# A minibinder against an Arenimonas UPF0102 protein

The surface covered by this binder centred on a helical stretch of the target, bordered by strand and loop residues and by the end of the chain. The target was UPF0102 protein GCM10010960_09650 from Arenimonas, and the binder was a helical miniprotein of 66 residues.

Target sequence: MAEDAALAFLTARGLTLLERNARFSVGELDLILLHGDTLVFAEVRQRKSEAFGGAAQSIDARKRRKCALAAQCWLKRNPRFADASCRFDAVLLTGTEDDWRIEWIQGAFVFEDVF

Starting binder sequence: MMKKKYRKLFEENGFPVSRLFLFMFIAIVKAIESGEDAFEVLEEIKDELSEDEVEFLEKYIEKNRQ

Folding the sequences together gives this model.
Amino acid sequence: MAEDAALAFLTARGLTLLERNARFSVGELDLILLHGDTLVFAEVRQRKSEAFGGAAQSIDARKRRKCALAAQCWLKRNPRFADASCRFDAVLLTGTEDDWRIEWIQGAFVFEDVF
Amino acid sequence: MMKKKYRKLFEENGFPVSRLFLFMFIAIVKAIESGEDAFEVLEEIKDELSEDEVEFLEKYIEKNRQ
Repeated sequence: MAEDAALAFLTARGLTLLERNARFSVGELDLILLHGDTLVFAEVRQRKSEAFGGAAQSIDARKRRKCALAAQCWLKRNPRFADASCRFDAVLLTGTEDDWRIEWIQGAFVFEDVF
Repeated sequence: MMKKKYRKLFEENGFPVSRLFLFMFIAIVKAIESGEDAFEVLEEIKDELSEDEVEFLEKYIEKNRQ
């Protein structure tokens, strides 16, 4: 599964999983992790891919709003992270289960980009 | 800045607000400013809000249409 591959990719690079597939009425958070002291909300996107017009262009303003509001809902449930530095990452997977090509975009956006 | 401004405004008017409500309110403000349908945005967020908070946002959208 693409999400499992993304998680394995990130944990191999030192991130620690806190929760996956957190769901709220406003939106869903795929992976929630720690990278050092930074709280990371990682969105996993799978494309079977077209080289032209690839997955990097798929995060729009409405999606960013939904992710950011879902992240605030998660922070309400997890108040120990209320003052944490936060960022939103994208993990883009192209190919198949046997041969994933993975692009990791760190800090695709932050709360200040939305609010 | 926007968050601090609105938190202060609500608190001075005797409406203590949670951090979550403040972000939801800012999402509504930005939807109105951009010409997006703010009532649709409210429908997406209202399950996270109390009846009083939803009523406040409904009135805010009505007052600030156009």

Every structure and binding outcome here was computed rather than measured. Each variant carried one substitution and was compared with the parent sequence, meaning the best design up to that point.

## Charged side chains on the second and third helices

With methionine in place of the binder's Arg19, predicted binding fell. The arginine, on the second helix, had only grazed the target's Gln72 and Ala82. Methionine kept a long side chain but gave up the charge and the hydrogen-bond donors. The variant could not be placed reliably on the target, and such faint original contacts did not explain the loss.

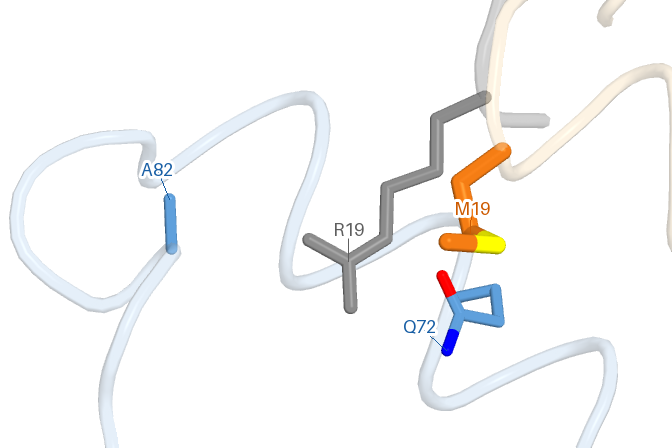
Methionine in place of binder Arg19, with the old side chain gray, the new one orange, and target Gln72 and Ala82 blue. Only one of the repeated predictions is pictured each time, with dashes for its possible hydrogen bonds; the text follows the consensus of the predictions, so the two can differ.

Putting histidine in place of Glu44, on the binder's third helix, loosened its modelled grip. Glutamate had formed a salt bridge with the target's Arg65, whereas the variant had no dependable bound structure. Histidine is mostly neutral, so it probably made a poor partner for this positively charged patch.

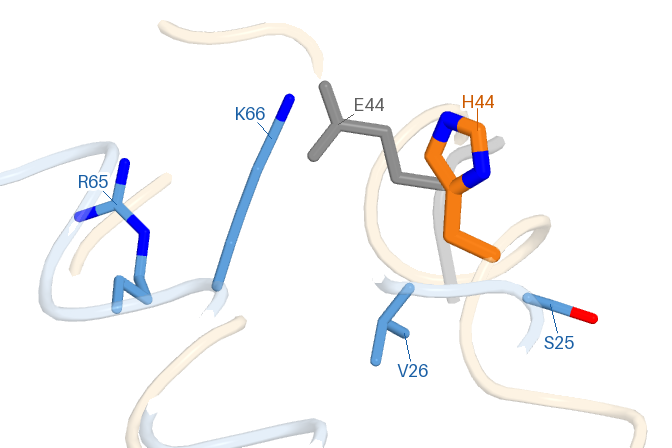
Histidine in place of binder Glu44, with target Ser25, Val26, Arg65 and Lys66.

Against this target, threonine in place of the binder's Glu48 made for a worse predicted binder. This third-helix glutamate had hydrogen-bonded to the target's Ser25 and rested against its Cys73. No trustworthy arrangement emerged with threonine, which may have been too short to reach them and is also less comfortable in a helix.

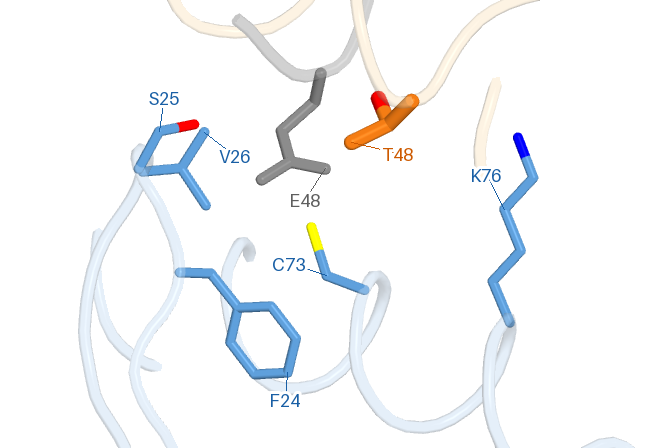
Threonine in place of binder Glu48, with target Phe24, Ser25, Val26, Cys73 and Lys76.

Aspartate in place of the same Glu48 seemed to hurt computed binding, and left the binder's position uncertain. Aspartate preserved the negative charge on a side chain one carbon shorter, which suggested that charge alone was insufficient. Reach, or glutamate's greater preference for helices, probably mattered too.

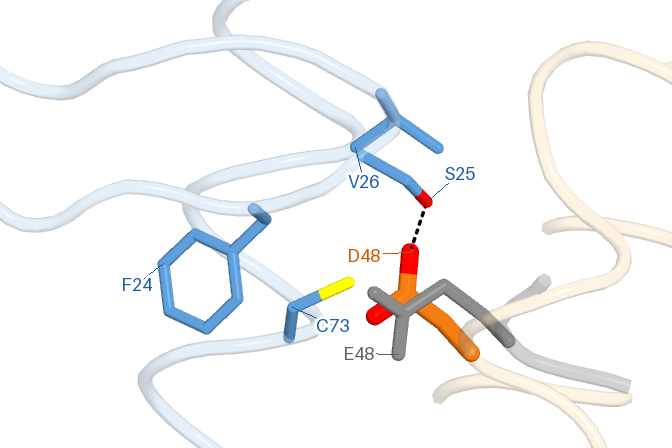
Aspartate in place of binder Glu48, with target Phe24, Ser25, Val26 and Cys73.

The binding prediction for tyrosine in place of the binder's Glu48 was a loss, again without a reliable complex. Tyrosine offered length and a hydrogen-bonding group, but on a bulky, neutral ring. Together, the three replacements suggested that this site suited a side chain both long and acidic.

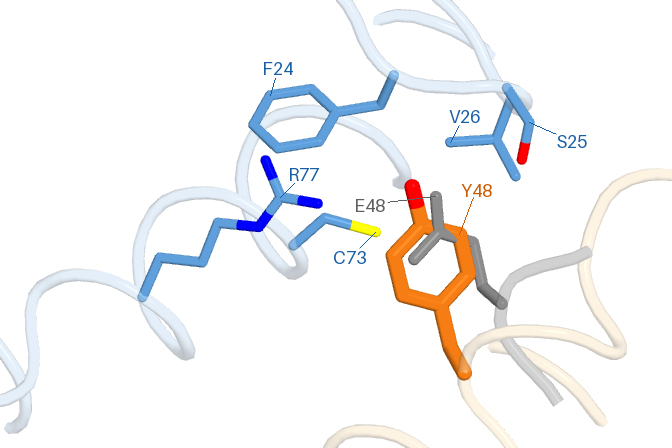
Tyrosine in place of binder Glu48, with target Phe24, Ser25, Val26, Cys73 and Arg77.

## The nonpolar centre of the interface

For valine in place of the binder's Phe23, predicted binding deteriorated relative to the parent sequence. From the second helix, the phenylalanine ring had lain against the target's Gln72 and Phe115. Valine's contacts could not be established, but a small branched group seemed unlikely to span those residues, even though it was nonpolar.

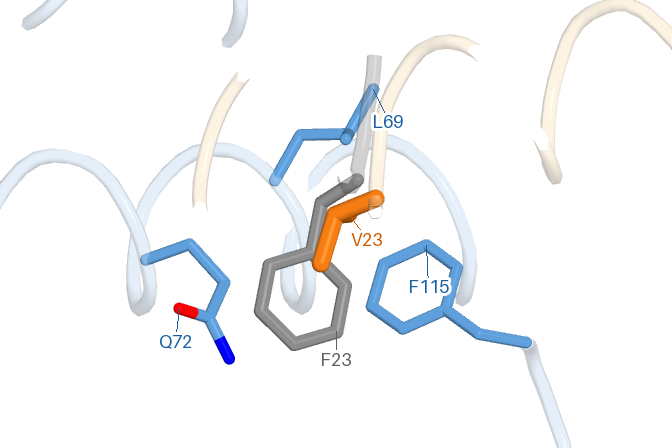
Valine in place of binder Phe23, with target Leu69, Gln72 and Phe115.

With asparagine in place of that same Phe23, modelled binding dropped. An amide could in principle have hydrogen-bonded to the target's Gln72, yet no convincing bound structure appeared. Since smaller residues of both polar and nonpolar character had fared worse, the broad aromatic surface was probably what counted.

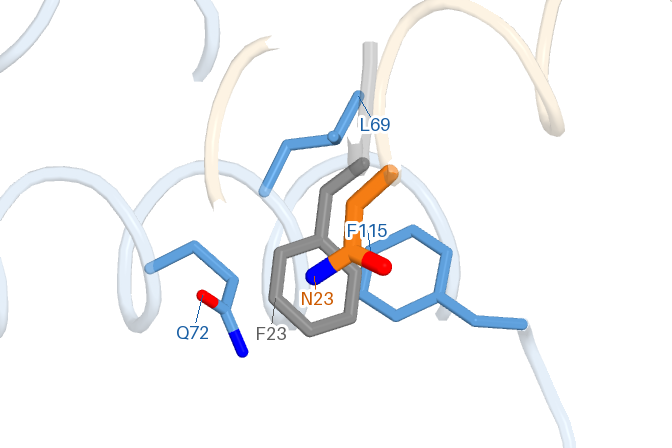
Asparagine in place of binder Phe23, with target Leu69, Gln72 and Phe115.

Introducing leucine in place of Ala27, on the binder's second helix, improved its predicted grip. Alanine had touched the target's Arg65 and Leu69. Leucine kept both and also reached the target's Phe115, plausibly burying more nonpolar surface.

The binder shifted as well, bringing its Arg19 against the target's Gln72 and its Phe23 against the target's Ala68 and Leu69. In exchange, binder Met24 left target Leu69, while target Ser25 lost its contact with binder Asp47 and its hydrogen bond with binder Glu48. That bond was therefore dispensable in the new arrangement. Leu27 was carried forward into the parent sequence.

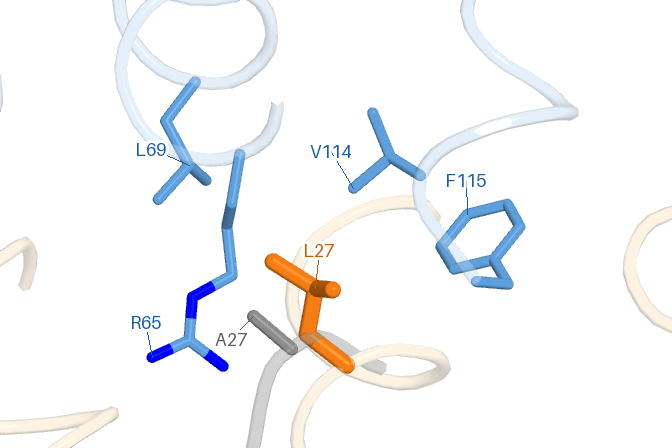
Leucine in place of binder Ala27, with target Arg65, Leu69, Val114 and Phe115.

Tyrosine in place of the binder's Ile45 made for a design expected to bind less well. Isoleucine, on the third helix, had nestled among the target's Val26, Leu69 and Cys73. The variant found no well-defined seat, perhaps because this nonpolar patch could not accommodate a long ring tipped with a hydroxyl.

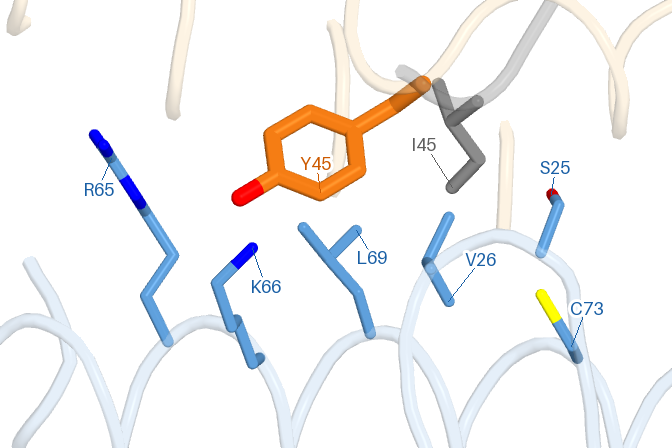
Tyrosine in place of binder Ile45, with target residues including Val26, Leu69 and Cys73.

Alanine in place of the binder's Leu20 appeared to help predicted binding. Leucine, on the second helix, had leaned on the target's Gln72, whereas alanine met both that residue and the target's Lys76. Elsewhere, binder Arg19 traded its contact with target Gln72 for a hydrogen bond to the backbone of target Ala84. Binder Glu44 gained a salt bridge with target Arg65 and lost a backbone hydrogen bond with target Ser25. Binder Glu48 reached target Phe24, and binder Leu27 parted from target Arg65.

Trimming the side chain may have let neighbouring residues settle more favorably. Ala20 joined Leu27 in the parent sequence.

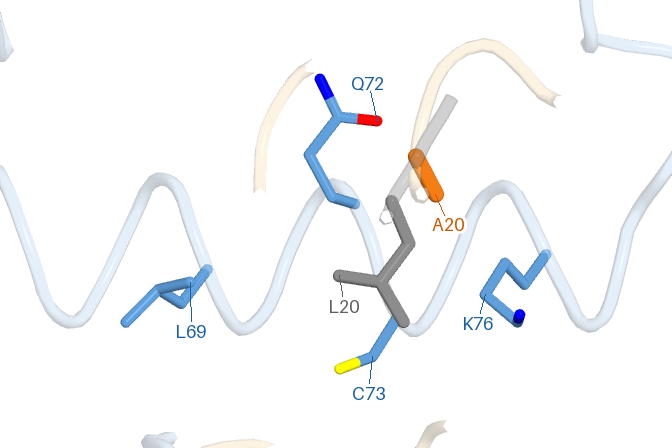
Alanine in place of binder Leu20, with target Leu69, Gln72, Cys73 and Lys76.

## Along the binder's second helix

The computed verdict on methionine in place of the binder's Arg19, now in this new parent sequence, was a large loss. By then the arginine lay against the target's Leu75 and hydrogen-bonded to the backbone of its Ala82 and Ala84. Methionine's side chain could not donate such bonds, and the complex became uncertain. The same substitution had cost less earlier, probably because the arginine had not yet engaged this loop.

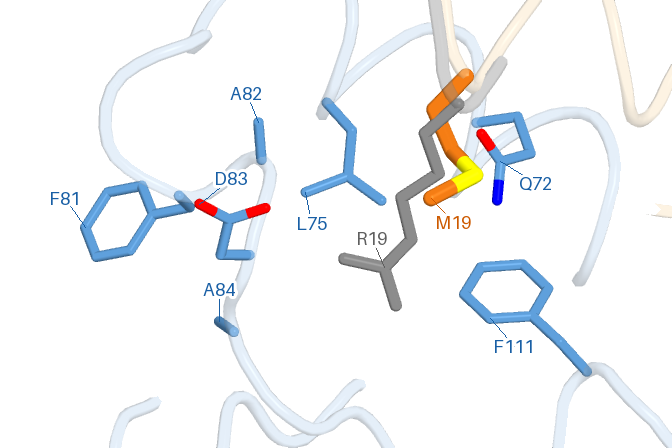
Methionine in place of binder Arg19, with target residues including Leu75, Phe81, Ala82, Asp83 and Ala84.

For arginine in place of the binder's Leu27, modelled binding declined relative to the parent sequence. Arginine retained the contacts with the target's Leu69 and Phe115 and added one with its Arg65, but this put two positive charges close together. Binder Met24 gained contacts with target Gln72, Cys73 and Lys76. However, binder Glu44 lost its salt bridge to target Arg65, and binder Arg19 and Ile45 left target Leu75 and Leu69, respectively. Repulsion and these losses likely outweighed the added packing.

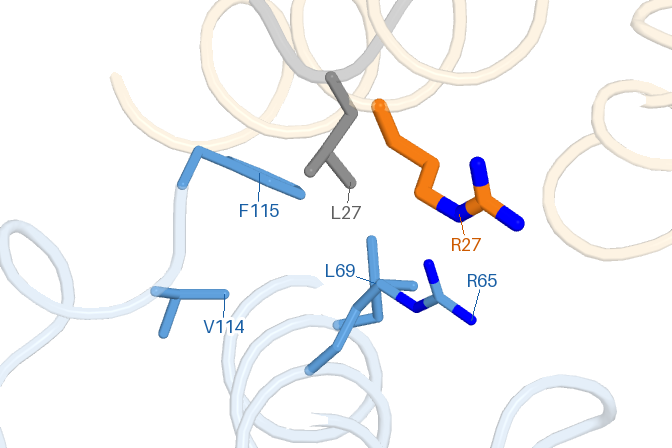
Arginine in place of binder Leu27, with target Arg65, Leu69, Val114 and Phe115.

## The binder's third helix and the loop beyond it

With phenylalanine in place of the binder's Leu49, predicted binding weakened. This loop leucine had only brushed the target's Lys76, while the ring made fuller contact with it. The contacts did not explain the result, but it showed that touching more of the target need not improve a design.

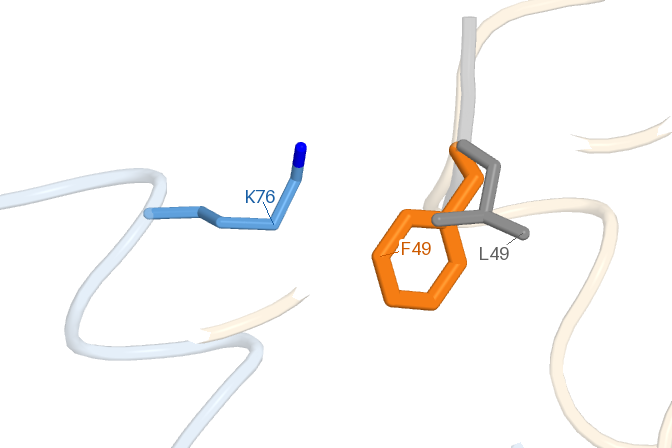
Phenylalanine in place of binder Leu49, with target Lys76.

Setting methionine in place of the binder's Ile45 slackened its computed hold. Isoleucine had sat against the target's Val26 and Leu69, which methionine merely skimmed, and binder Glu48 lost contact with target Phe24. Taken with the tyrosine variant, this suggested that a compact, branched side chain fitted better than a longer one, whether rigid or flexible.

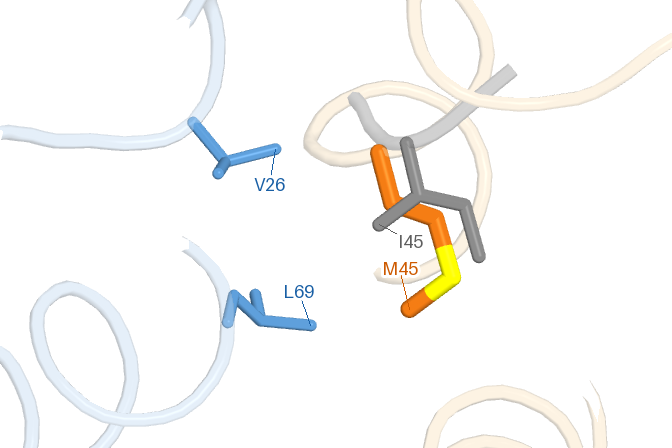
Methionine in place of binder Ile45, with target Val26 and Leu69.

## Beside the target's C-terminal phenylalanine

Valine in place of the binder's Leu27 made for a far better predicted binder. Leucine had been touching the target's Leu69 and Phe115, and valine contacted both along with the target's Arg65. Binder Arg19 left target Leu75 but gained a hydrogen bond to the backbone of target Phe81 and a contact with target Asp83. Binder Met24 met target Gln72, although binder Glu44 lost its salt bridge with target Arg65.

Valine probably supplied the right amount of bulk, reaching further than alanine and taking less room than leucine, without arginine's charge. Val27 was carried forward alongside Ala20.

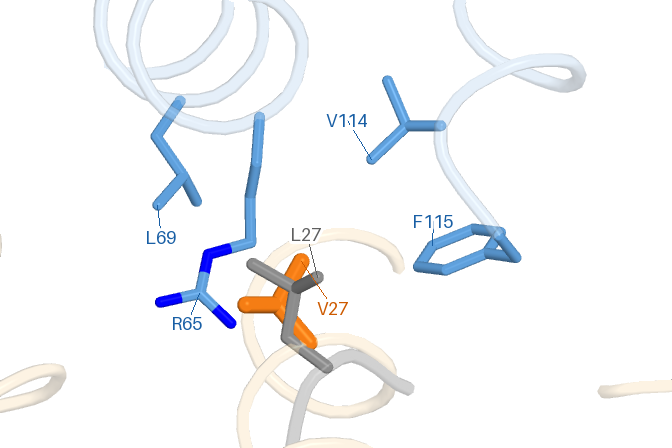
Valine in place of binder Leu27, with target Arg65, Leu69, Val114 and Phe115.

Arginine in place of the binder's Lys30 seemed about neutral for predicted binding. Lysine, on the second helix, had scarcely reached the target's Phe115, whereas arginine lay against it. The charge was conserved and the extra contact brought no evident benefit, so the parent sequence kept Lys30.

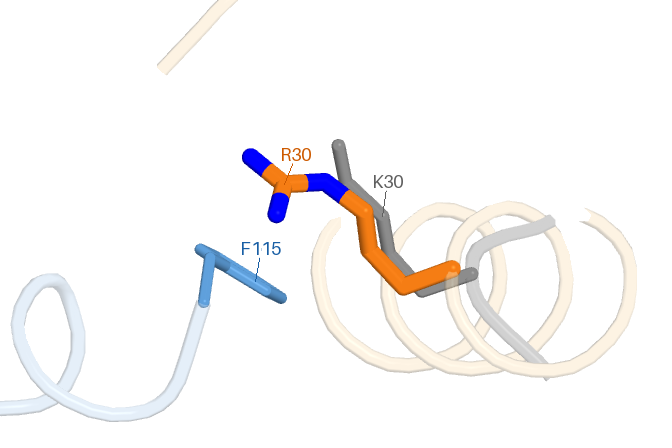
Arginine in place of binder Lys30, with target Phe115.

## The interface as a whole

The best design carried alanine in place of Leu20 and valine in place of Ala27, and was predicted to bind far better than the starting sequence, with a confidently modelled interface.

Final binder sequence: MMKKKYRKLFEENGFPVSRAFLFMFIVIVKAIESGEDAFEVLEEIKDELSEDEVEFLEKYIEKNRQ

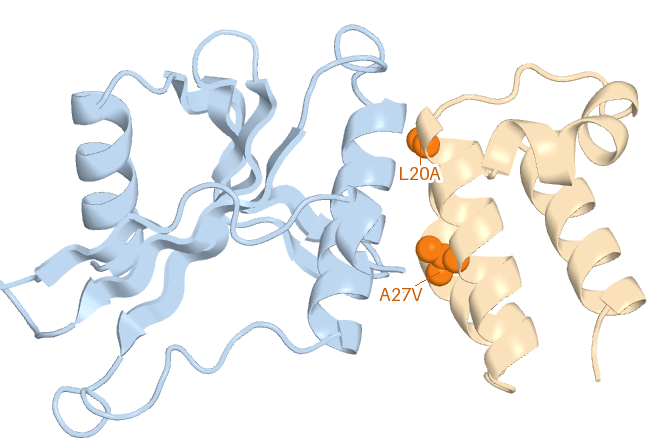
The final complex, with the target pale blue, the binder pale orange, and the substituted binder side chains, Ala20 and Val27, as orange spheres.

The predictions favored a closely fitted nonpolar centre. The aromatic ring of binder Phe23 lay among target Ala68, Leu69, Gln72, Phe111, Val114 and Phe115. Around it, the binder did best with a small residue at position 20 and compact, branched ones at 27 and 45.

At the edges, the predictions favored arginine at binder position 19, hydrogen-bonding to the target's loop backbone, and glutamates at 44 and 48, which ended up paired with target Lys66 and Arg77. Binder Glu36 and Glu53 formed further salt bridges with target Arg65 and Lys76, though neither was varied.

The predictions argued against shrinking the binder's Phe23, replacing its Arg19, Glu44 or Glu48, lengthening its Ile45, putting phenylalanine at its position 49, or placing a positive charge at its position 27, beside the target's Arg65.